Shaping a minibinder for an N-acetyltransferase domain

The target is an N-acetyltransferase domain-containing protein, with this sequence: MMDMLVRLYDLPDIEEDLRRLEREGFLIRRPGAYERHLVADWVGRNFSPKWVSEAKVAFGRQPISCYIATREKKILGFACYDVTARGFLGPMGVAEEVRRSGLGTVLLVSALKGLRELGYAYGVIGGVGPADFYARAVGAMPIEGSSPGIYMDILPEP

Its binding site combines aromatic and charged side chains with a glycine-rich loop whose backbone is open to hydrogen bonding.

The starting design, an 87-residue minibinder, meets this site mainly through its second helix: GRRRRRRRRQRRNRRLLRRFIRQMEQLERRLEKQESPLSQDDYQNLFYAIDRYERLLRSGRPVTARDVARASRLVRRVARRFGVKFD

Here is the predicted structure of the unmutated complex.
């Protein structure tokens, strides 16, 4: 079970969570074009090179198809959309020190709203590990037969 | 001699790699149960590594000490991050 489908017309209300995170000092926004190297560096320090490559694709779009979460001018999370493939959510992740803060859900929903703004009725979360998280957070449902899906025959890392 | 020592090393390397593949599969199952997106990158890395190393074993090509070291490092990194211990 590798990919999951999301009904973009059925996204949860995150207003209370967003307000709480803002009181805790978080800012959730799209990065500026001039911040590409900063986002890429942060993703590379916290995640693998493949996610750096995908995150960079977001900066070729206007509006930039990525959200970041910051606190005290430090990046603590990111979520991209429409970069792995059209209609796909991801990559996305949060820093280990802000795990369990609700930040992952807020970033997820923000990026899925970005997909909805592009005109998609449904979004796809690709290459899913923690299926229960996405199912609980946004009502995501498994796409039967989707493994290895679009990840078939990937070039190996050196 | 040298030929016998080389064959013995290959048998050991293949055995170790198979063990690490099994550990990667165990980690995959653990990460599927996480309640956070934090595990997503690690899950994908495990998925690709398992595919790569299973292909290597089926190919008949030599398994190098480097192959074993890379597999070991991936297993240790993910296991440490998620608090998993192996025997």
């Amino acid at each position: 079970m590798m990919d999951m489908l999301v009904r973009l017309y059925d996204l949860p209300d995150i207003e209370e969570d967003l307000r709480r995170l803002e009181r805790e000092g978080f800012l959730i926004r799209r990065p500026g074009a001039y911040e590409r190297h900063l986002v890429a560096d942060w993703v590379g320090r916290n995640f693998s090179p493949k996610w750096v490559s995908e995150a960079k694709v977001a900066f070729g779009r206007q509006p930039i198809s990525c959200y970041i979460a910051t606190r005290e001018k430090k990046i603590l999370g990111f979520a991209c959309y429409d970069v792995t493939a059209r209609g796909f959510l991801g990559p996305m992740g949060v820093a280990e020190e802000v795990r369990r803060s609700g930040l992952g859900t807020v970033l997820l929903v923000s990026a899925l709203k970005g997909l909805r703004e592009l005109g998609y009725a449904y979004g796809v979360i690709g290459g899913v590990g923690p299926a229960d998280f996405y199912a609980r957070a946004v009502g995501a449902m498994p796409i039967e037969g989707s493994s290895p899906g679009i990840y078939m025959d990937i070039l190996p890392e050196p | 001699g040298r030929r016998r020592r080389r064959r013995r090393r290959q048998r050991r390397n293949r055995r170790l790699l198979r063990r690490f593949i099994r550990q990667m599969e165990q980690l995959e199952r653990r990460l599927e149960k996480q309640e956070s997106p934090l595990s997503q990158d690690d899950y994908q890395n495990l998925f690709y590594a398992i595919d790569r190393y299973e292909r290597l074993l089926r190919s008949g090509r030599p398994v190098t000490a480097r192959d074993v070291a890379r597999a070991s490092r991936l297993v240790r990194r993910v296991a440490r991050r998620f608090g998993v211990k192996f025997d």

All structures and shifts in binding described here are predicted, not measured. Each design makes one or more changes to the current lead, the best binder so far, and replaces it only by improving on it.

After changing glutamate 32 to tryptophan, asparagine 45 to histidine and tyrosine 48 to arginine, how does the binder compare with the starting design? It is predicted to bind far worse. Glu32, in the first helix, only grazes the target, but in the second helix Asn45 hydrogen-bonds to target Lys50 and Tyr48 rests against target Lys50, Tyr151 and Ile154. Arginine beside that lysine may be repelled, though the new complex cannot be modelled reliably and no single change can be blamed.

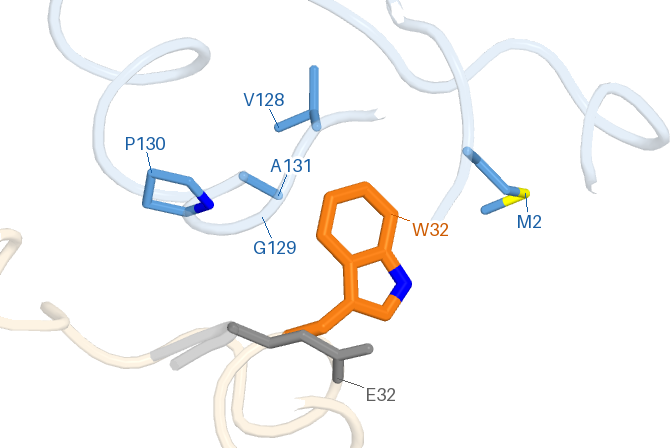
Glutamate 32 to tryptophan, with the old side chain gray, the new one orange, and target residues including Gly129, Pro130 and Ala131 blue. Dashes in these pictures mark polar contacts in a single prediction; the discussion ignores those that don't recur across predictions.

Does binding rise on changing aspartate 41 to glutamate? No, it is predicted to fall. Binder Asp41, in the second helix, nestles against target Phe47, Ser48 and Trp51, hydrogen-bonds to that serine's side chain and backbone, and forms a salt bridge with target Lys50. Glutamate's placement is uncertain, but since it keeps the charge, its extra length probably spoils the fit.

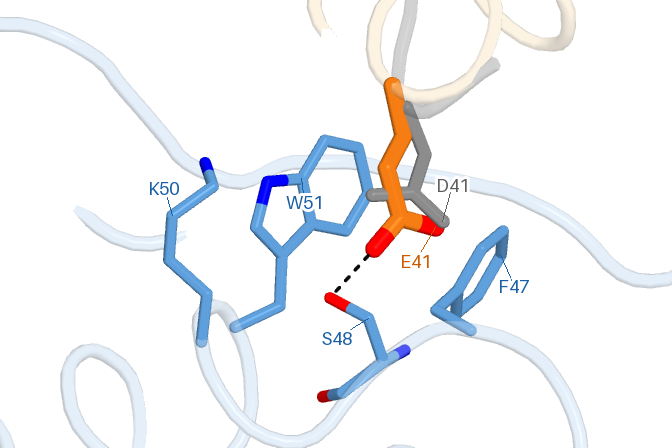
Aspartate 41 to glutamate, beside target Phe47, Ser48, Lys50 and Trp51.

Is arginine 70 to isoleucine an upgrade or a downgrade? Neither; in predicted binding it is a sideways move. Arg70, in the binder's third helix, just brushes target Pro158, and isoleucine makes no lasting contact, so there seems little to lose.

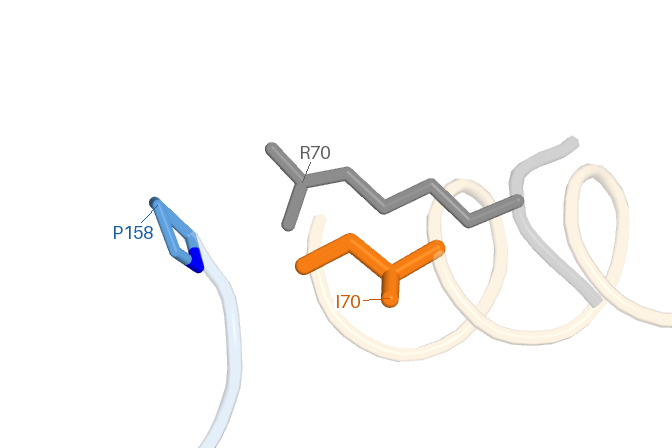
Arginine 70 to isoleucine, with target Pro158.

Would you expect serine 39 to alanine to destabilise the complex? No, computed stability stays about the same. Ser39, in the second helix, skims target Pro130, while alanine has no regular partner, suggesting the hydroxyl is dispensable. A salt bridge appears between binder Glu35 and target Arg136, without evident benefit.

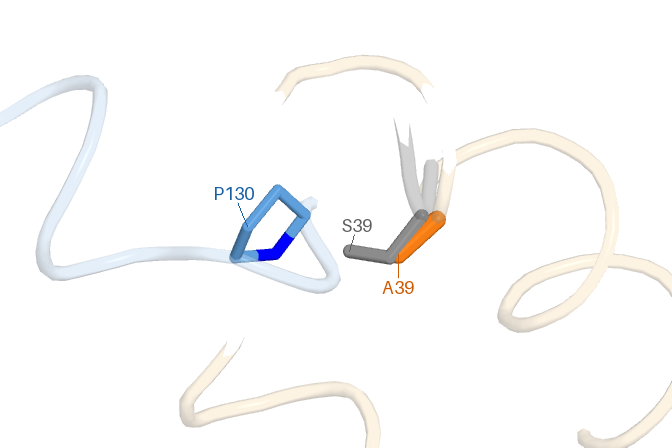
Serine 39 to alanine, with target Pro130.

Does changing tyrosine 43 to arginine make the binder hold on more tightly? Seemingly not; its predicted grip loosens. This second-helix tyrosine lies against Val128 and Gly129 in the target's glycine-rich loop. The arginine design has no dependable structure, but a flexible, charged chain plausibly covers that surface less well than a ring.

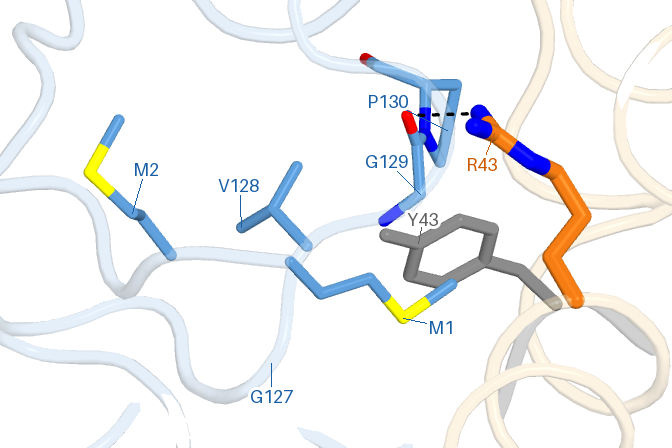
Tyrosine 43 to arginine, near target Met1, Val128 and Gly129.

Would serine 39 to glutamine, glutamine 40 to aspartate and glutamine 44 to serine together mature affinity? No, they sharply erode predicted affinity. From the second helix, Gln40 hydrogen-bonds to the backbone of target Gly126, Gly127 and Gly129, and Gln44 to target Trp51 and the Gly127 backbone. Shorter side chains may fail to reach these partners, although the new arrangement is unresolved and the changes cannot be judged separately.

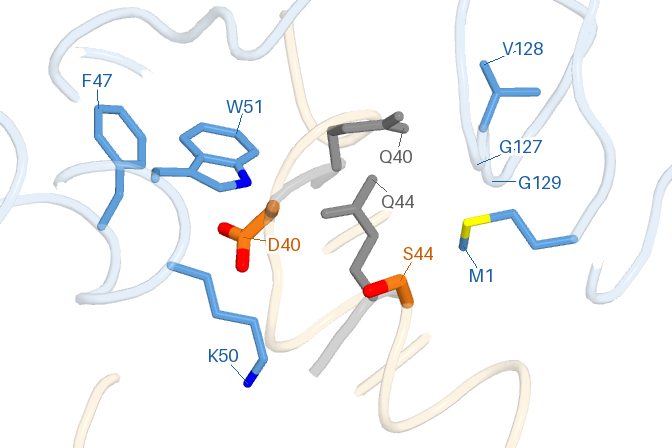
Glutamine 40 to aspartate and glutamine 44 to serine, near target Trp51, Gly127 and Gly129.

After glutamate 35 to glutamine, aspartate 41 to alanine and arginine 55 to lysine, how does the binder compare with the current lead? It is predicted to bind worse. Glu35, in a binder loop, lightly touches target Phe133, and Arg55, in the second helix, pairs with target Asp153. Alanine cannot supply the polar side-chain contacts of Asp41, making it a suspect, but no trustworthy structure settles the matter.

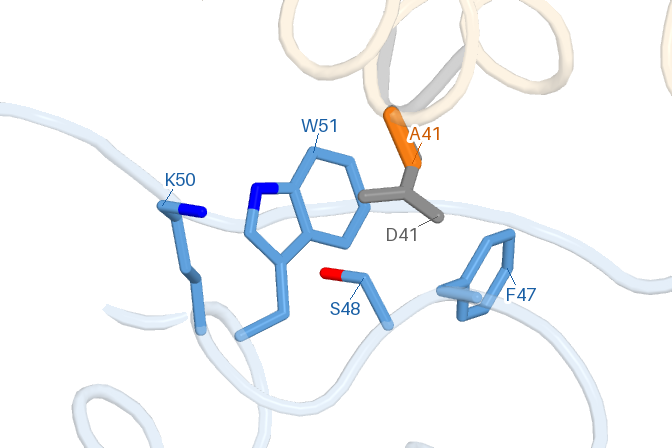
Aspartate 41 to alanine, beside target Phe47, Ser48, Lys50 and Trp51.

Does binding rise with glutamine 44 to arginine? No, it falls steeply in the prediction. Binder Gln44 lies against target Lys50 while bonding to target Trp51 and Gly127. Arginine cannot be placed with confidence; it may be too long for those bonds and unwelcome beside another positive charge.

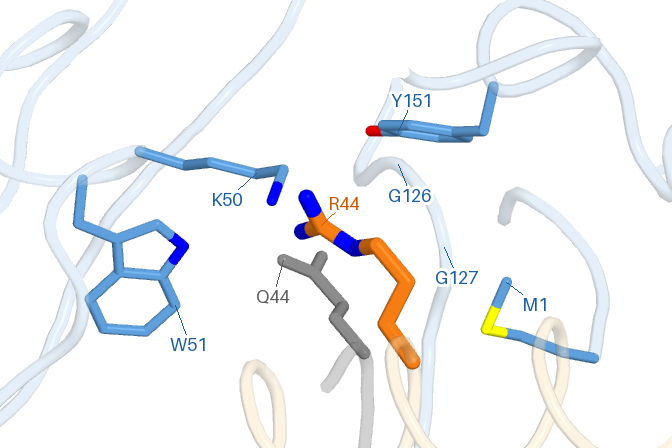
Glutamine 44 to arginine, near target Lys50, Trp51 and Gly127.

Is combining proline 37 to tryptophan, glutamine 40 to tyrosine and aspartate 41 to arginine an upgrade or a downgrade? A large predicted downgrade. Pro37 begins the binder's second helix against target Met92 and Phe133. Enlarging three closely fitted residues while reversing a charge near target Lys50 could cause both crowding and repulsion, though no clear binding arrangement emerges to show which matters.

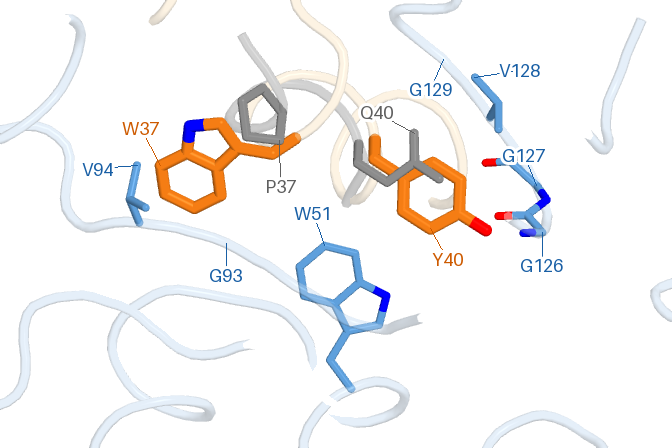
Glutamine 40 to tyrosine and proline 37 to tryptophan, overlaid on the earlier design's pose near target Trp51, Val94 and Gly127.

Would you expect aspartate 41 to leucine to destabilise the complex? Yes, the predicted loss is large. Leucine branches much as aspartate does, but its side chain can neither hydrogen-bond to target Ser48 nor pair with target Lys50. With the structure uncertain, lost polar contacts are a reasonable guess at the cause.

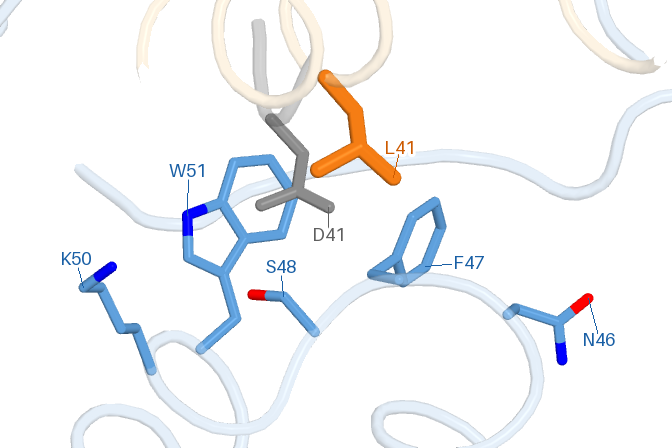
Aspartate 41 to leucine, beside target Phe47, Ser48 and Lys50.

Does glutamate 35 to glycine tighten the binder's hold? Seemingly not; its modelled grip stays similar. Glutamate merely grazes target Phe133, and glycine does likewise with target Pro130 and Phe133. Binder Gln44 gains a hydrogen bond to target Lys50, perhaps offsetting contacts lost by binder Pro37 and Arg55 with target Met92 and Asp153, respectively.

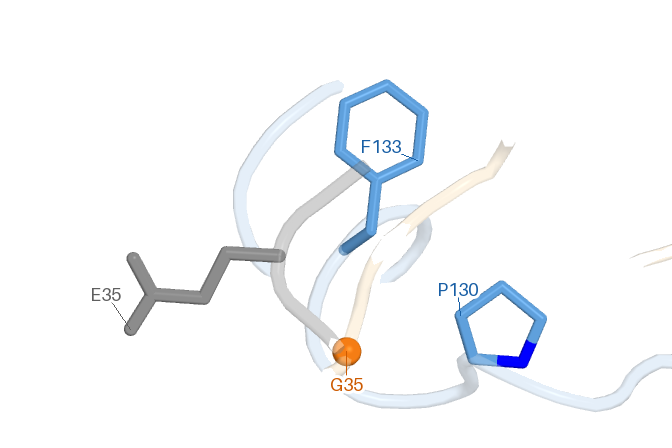
Glutamate 35 to glycine, with target Pro130 and Phe133.

Would glutamine 40 to leucine count as an affinity-maturing change? No, it greatly erodes computed affinity. Binder Gln40 sits among target Trp51, Val128 and Pro130, surroundings that might seem to suit leucine. Yet this design finds no convincing fit, suggesting that the amide's hydrogen bonds to the target's loop backbone matter more than oily contact.

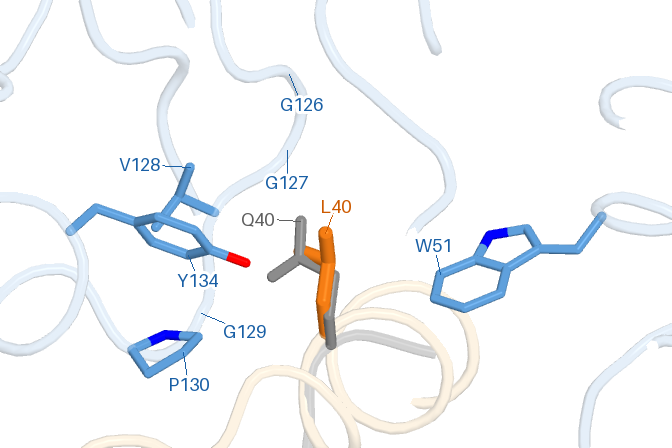
Glutamine 40 to leucine, near target Trp51 and Gly126 through Pro130.

Following aspartate 41 to tryptophan, how does the binder compare with the current lead? It is predicted to bind worse. The ring's position is unclear, but it presumably cannot reproduce aspartate's bonds to target Ser48 and Lys50. The contacts do not explain why it costs less than leucine.

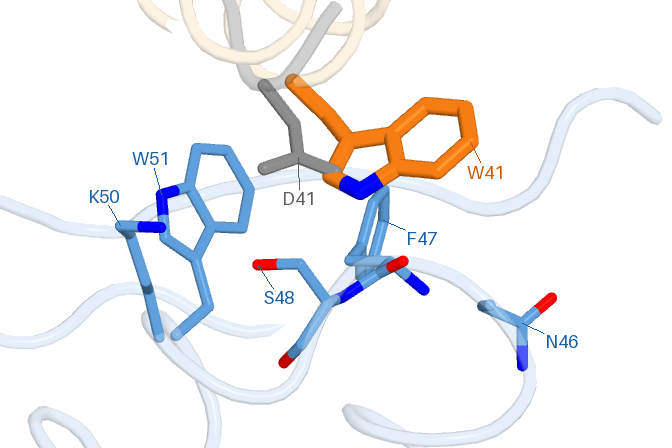
Aspartate 41 to tryptophan, beside target Phe47, Ser48, Lys50 and Trp51.

Does binding rise after tyrosine 43 to tryptophan? No, it is predicted to stay flat. Tryptophan keeps tyrosine's contact with target Val128 and Gly129 and adds target Met1, so either ring seems to serve. Elsewhere, binder Glu35 pairs with target Arg136, while binder Tyr48 and Arg55 let go of target Lys50 and Asp153, respectively.

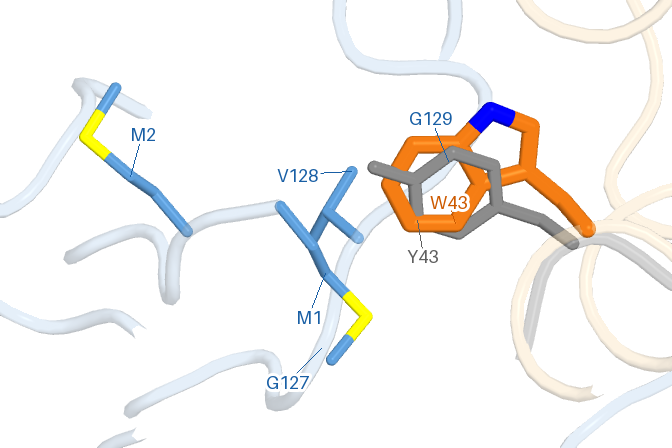
Tyrosine 43 to tryptophan, near target Met1, Val128 and Gly129.

Is glutamate 35 to aspartate an upgrade or a downgrade? A predicted upgrade, and it replaces the starting design as the current lead. Where glutamate only brushes target Phe133, aspartate forms a salt bridge with target Arg136, although binder Arg55 loses its bridge to target Asp153. Glutamate reaches that same arginine in some earlier designs without a net gain, so the shorter chain may make the pairing with better geometry or less loss of flexibility.

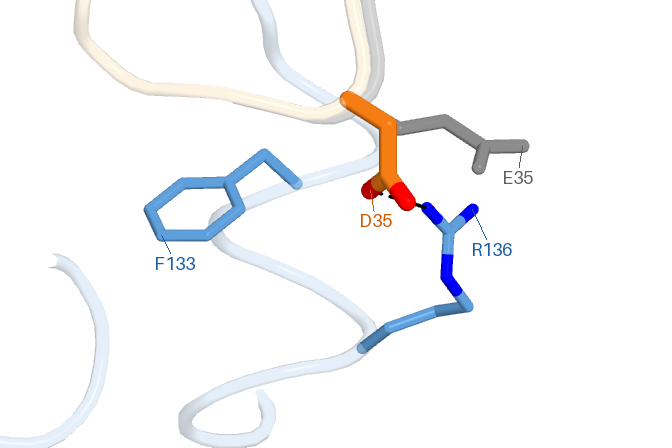
Glutamate 35 to aspartate, with target Phe133 and Arg136.

Would you expect leucine 38 to asparagine to destabilise the complex? No, the modelled complex is stabilised, and Asn38 joins Asp35 in the current lead. Early in the second helix, leucine leans on target Glu96 and Arg99. Asparagine instead meets target Phe47 and Val94 and hydrogen-bonds to the valine's backbone, which probably anchors this end of the helix. Other contacts shift too: backbone hydrogen bonds now link binder Asp41 to target Lys50 and binder Arg70 to target Glu157, while binder Gln40 settles against target Gly127 and loses its bond to Gly129.

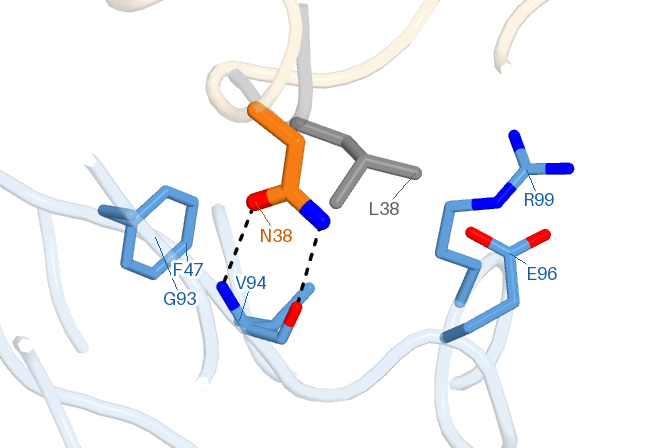
Leucine 38 to asparagine, among target Phe47, Val94, Glu96 and Arg99.

With leucine 16 to glutamate, phenylalanine 20 to leucine and tyrosine 48 to phenylalanine, does the binder hold on more tightly? Seemingly yes; predicted binding improves, and all three changes enter the current lead. Positions 16 and 20, in the first helix, make no lasting target contact before or after. Phe48 keeps tyrosine's neighbours, target Lys50, Tyr151 and Ile154, and adds target Met1. Binder Gln44 gains a hydrogen bond to the backbone of target Gly126, while binder Arg70 loses its bond to target Glu157. Dropping the hydroxyl may suit this largely nonpolar patch, but the first-helix changes could also contribute indirectly.

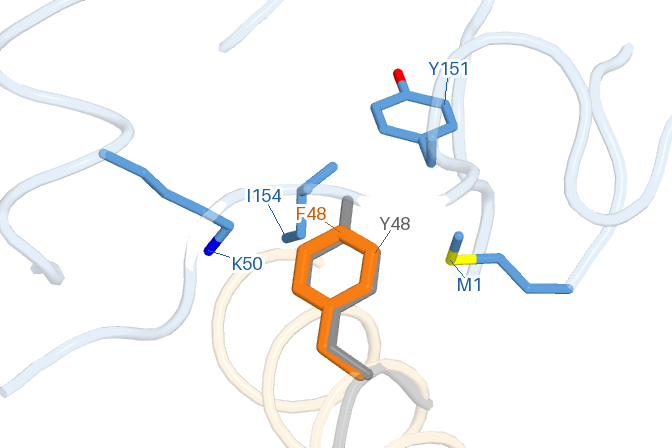
Tyrosine 48 to phenylalanine, among target Met1, Lys50, Tyr151 and Ile154.

The best design overall carries Glu16, Leu20, Asp35, Asn38 and Phe48, and is predicted to bind far better than the start: GRRRRRRRRQRRNRRELRRLIRQMEQLERRLEKQDSPNSQDDYQNLFFAIDRYERLLRSGRPVTARDVARASRLVRRVARRFGVKFD

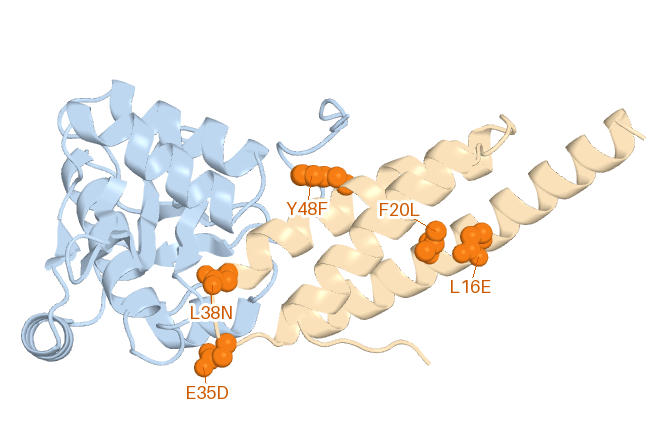
The whole final complex, with the target pale blue, the binder pale orange, and side chains that differ from the start as orange spheres.

Against this target, the predictions favor a second helix with a precisely fitted polar core. Binder Gln40 and Gln44 offer amides to the backbone of the target's glycine-rich loop, and binder Asp41 supplies a short acid for target Ser48 and Lys50, with binder Asn45 also bonding to that lysine. Nearby, they favor short polar residues: aspartate at binder position 35 for target Arg136, and asparagine at 38 for the backbone of target Val94.

Around this core, the modelled interface relies on rings. Binder Pro37 meets target Met92 and Phe133, tyrosine or tryptophan at 43 covers target Val128 and Gly129, and binder Phe47 meets target Met1 and Pro148. Phenylalanine at 48 fits against target Tyr151 and Ile154, though its benefit is not isolated. Binder positions 39 and 70 appear more forgiving. The predictions argue against arginine at 43 or 44, leucine in place of the amide at 40, and replacing Asp41, even with a residue as similar as glutamate.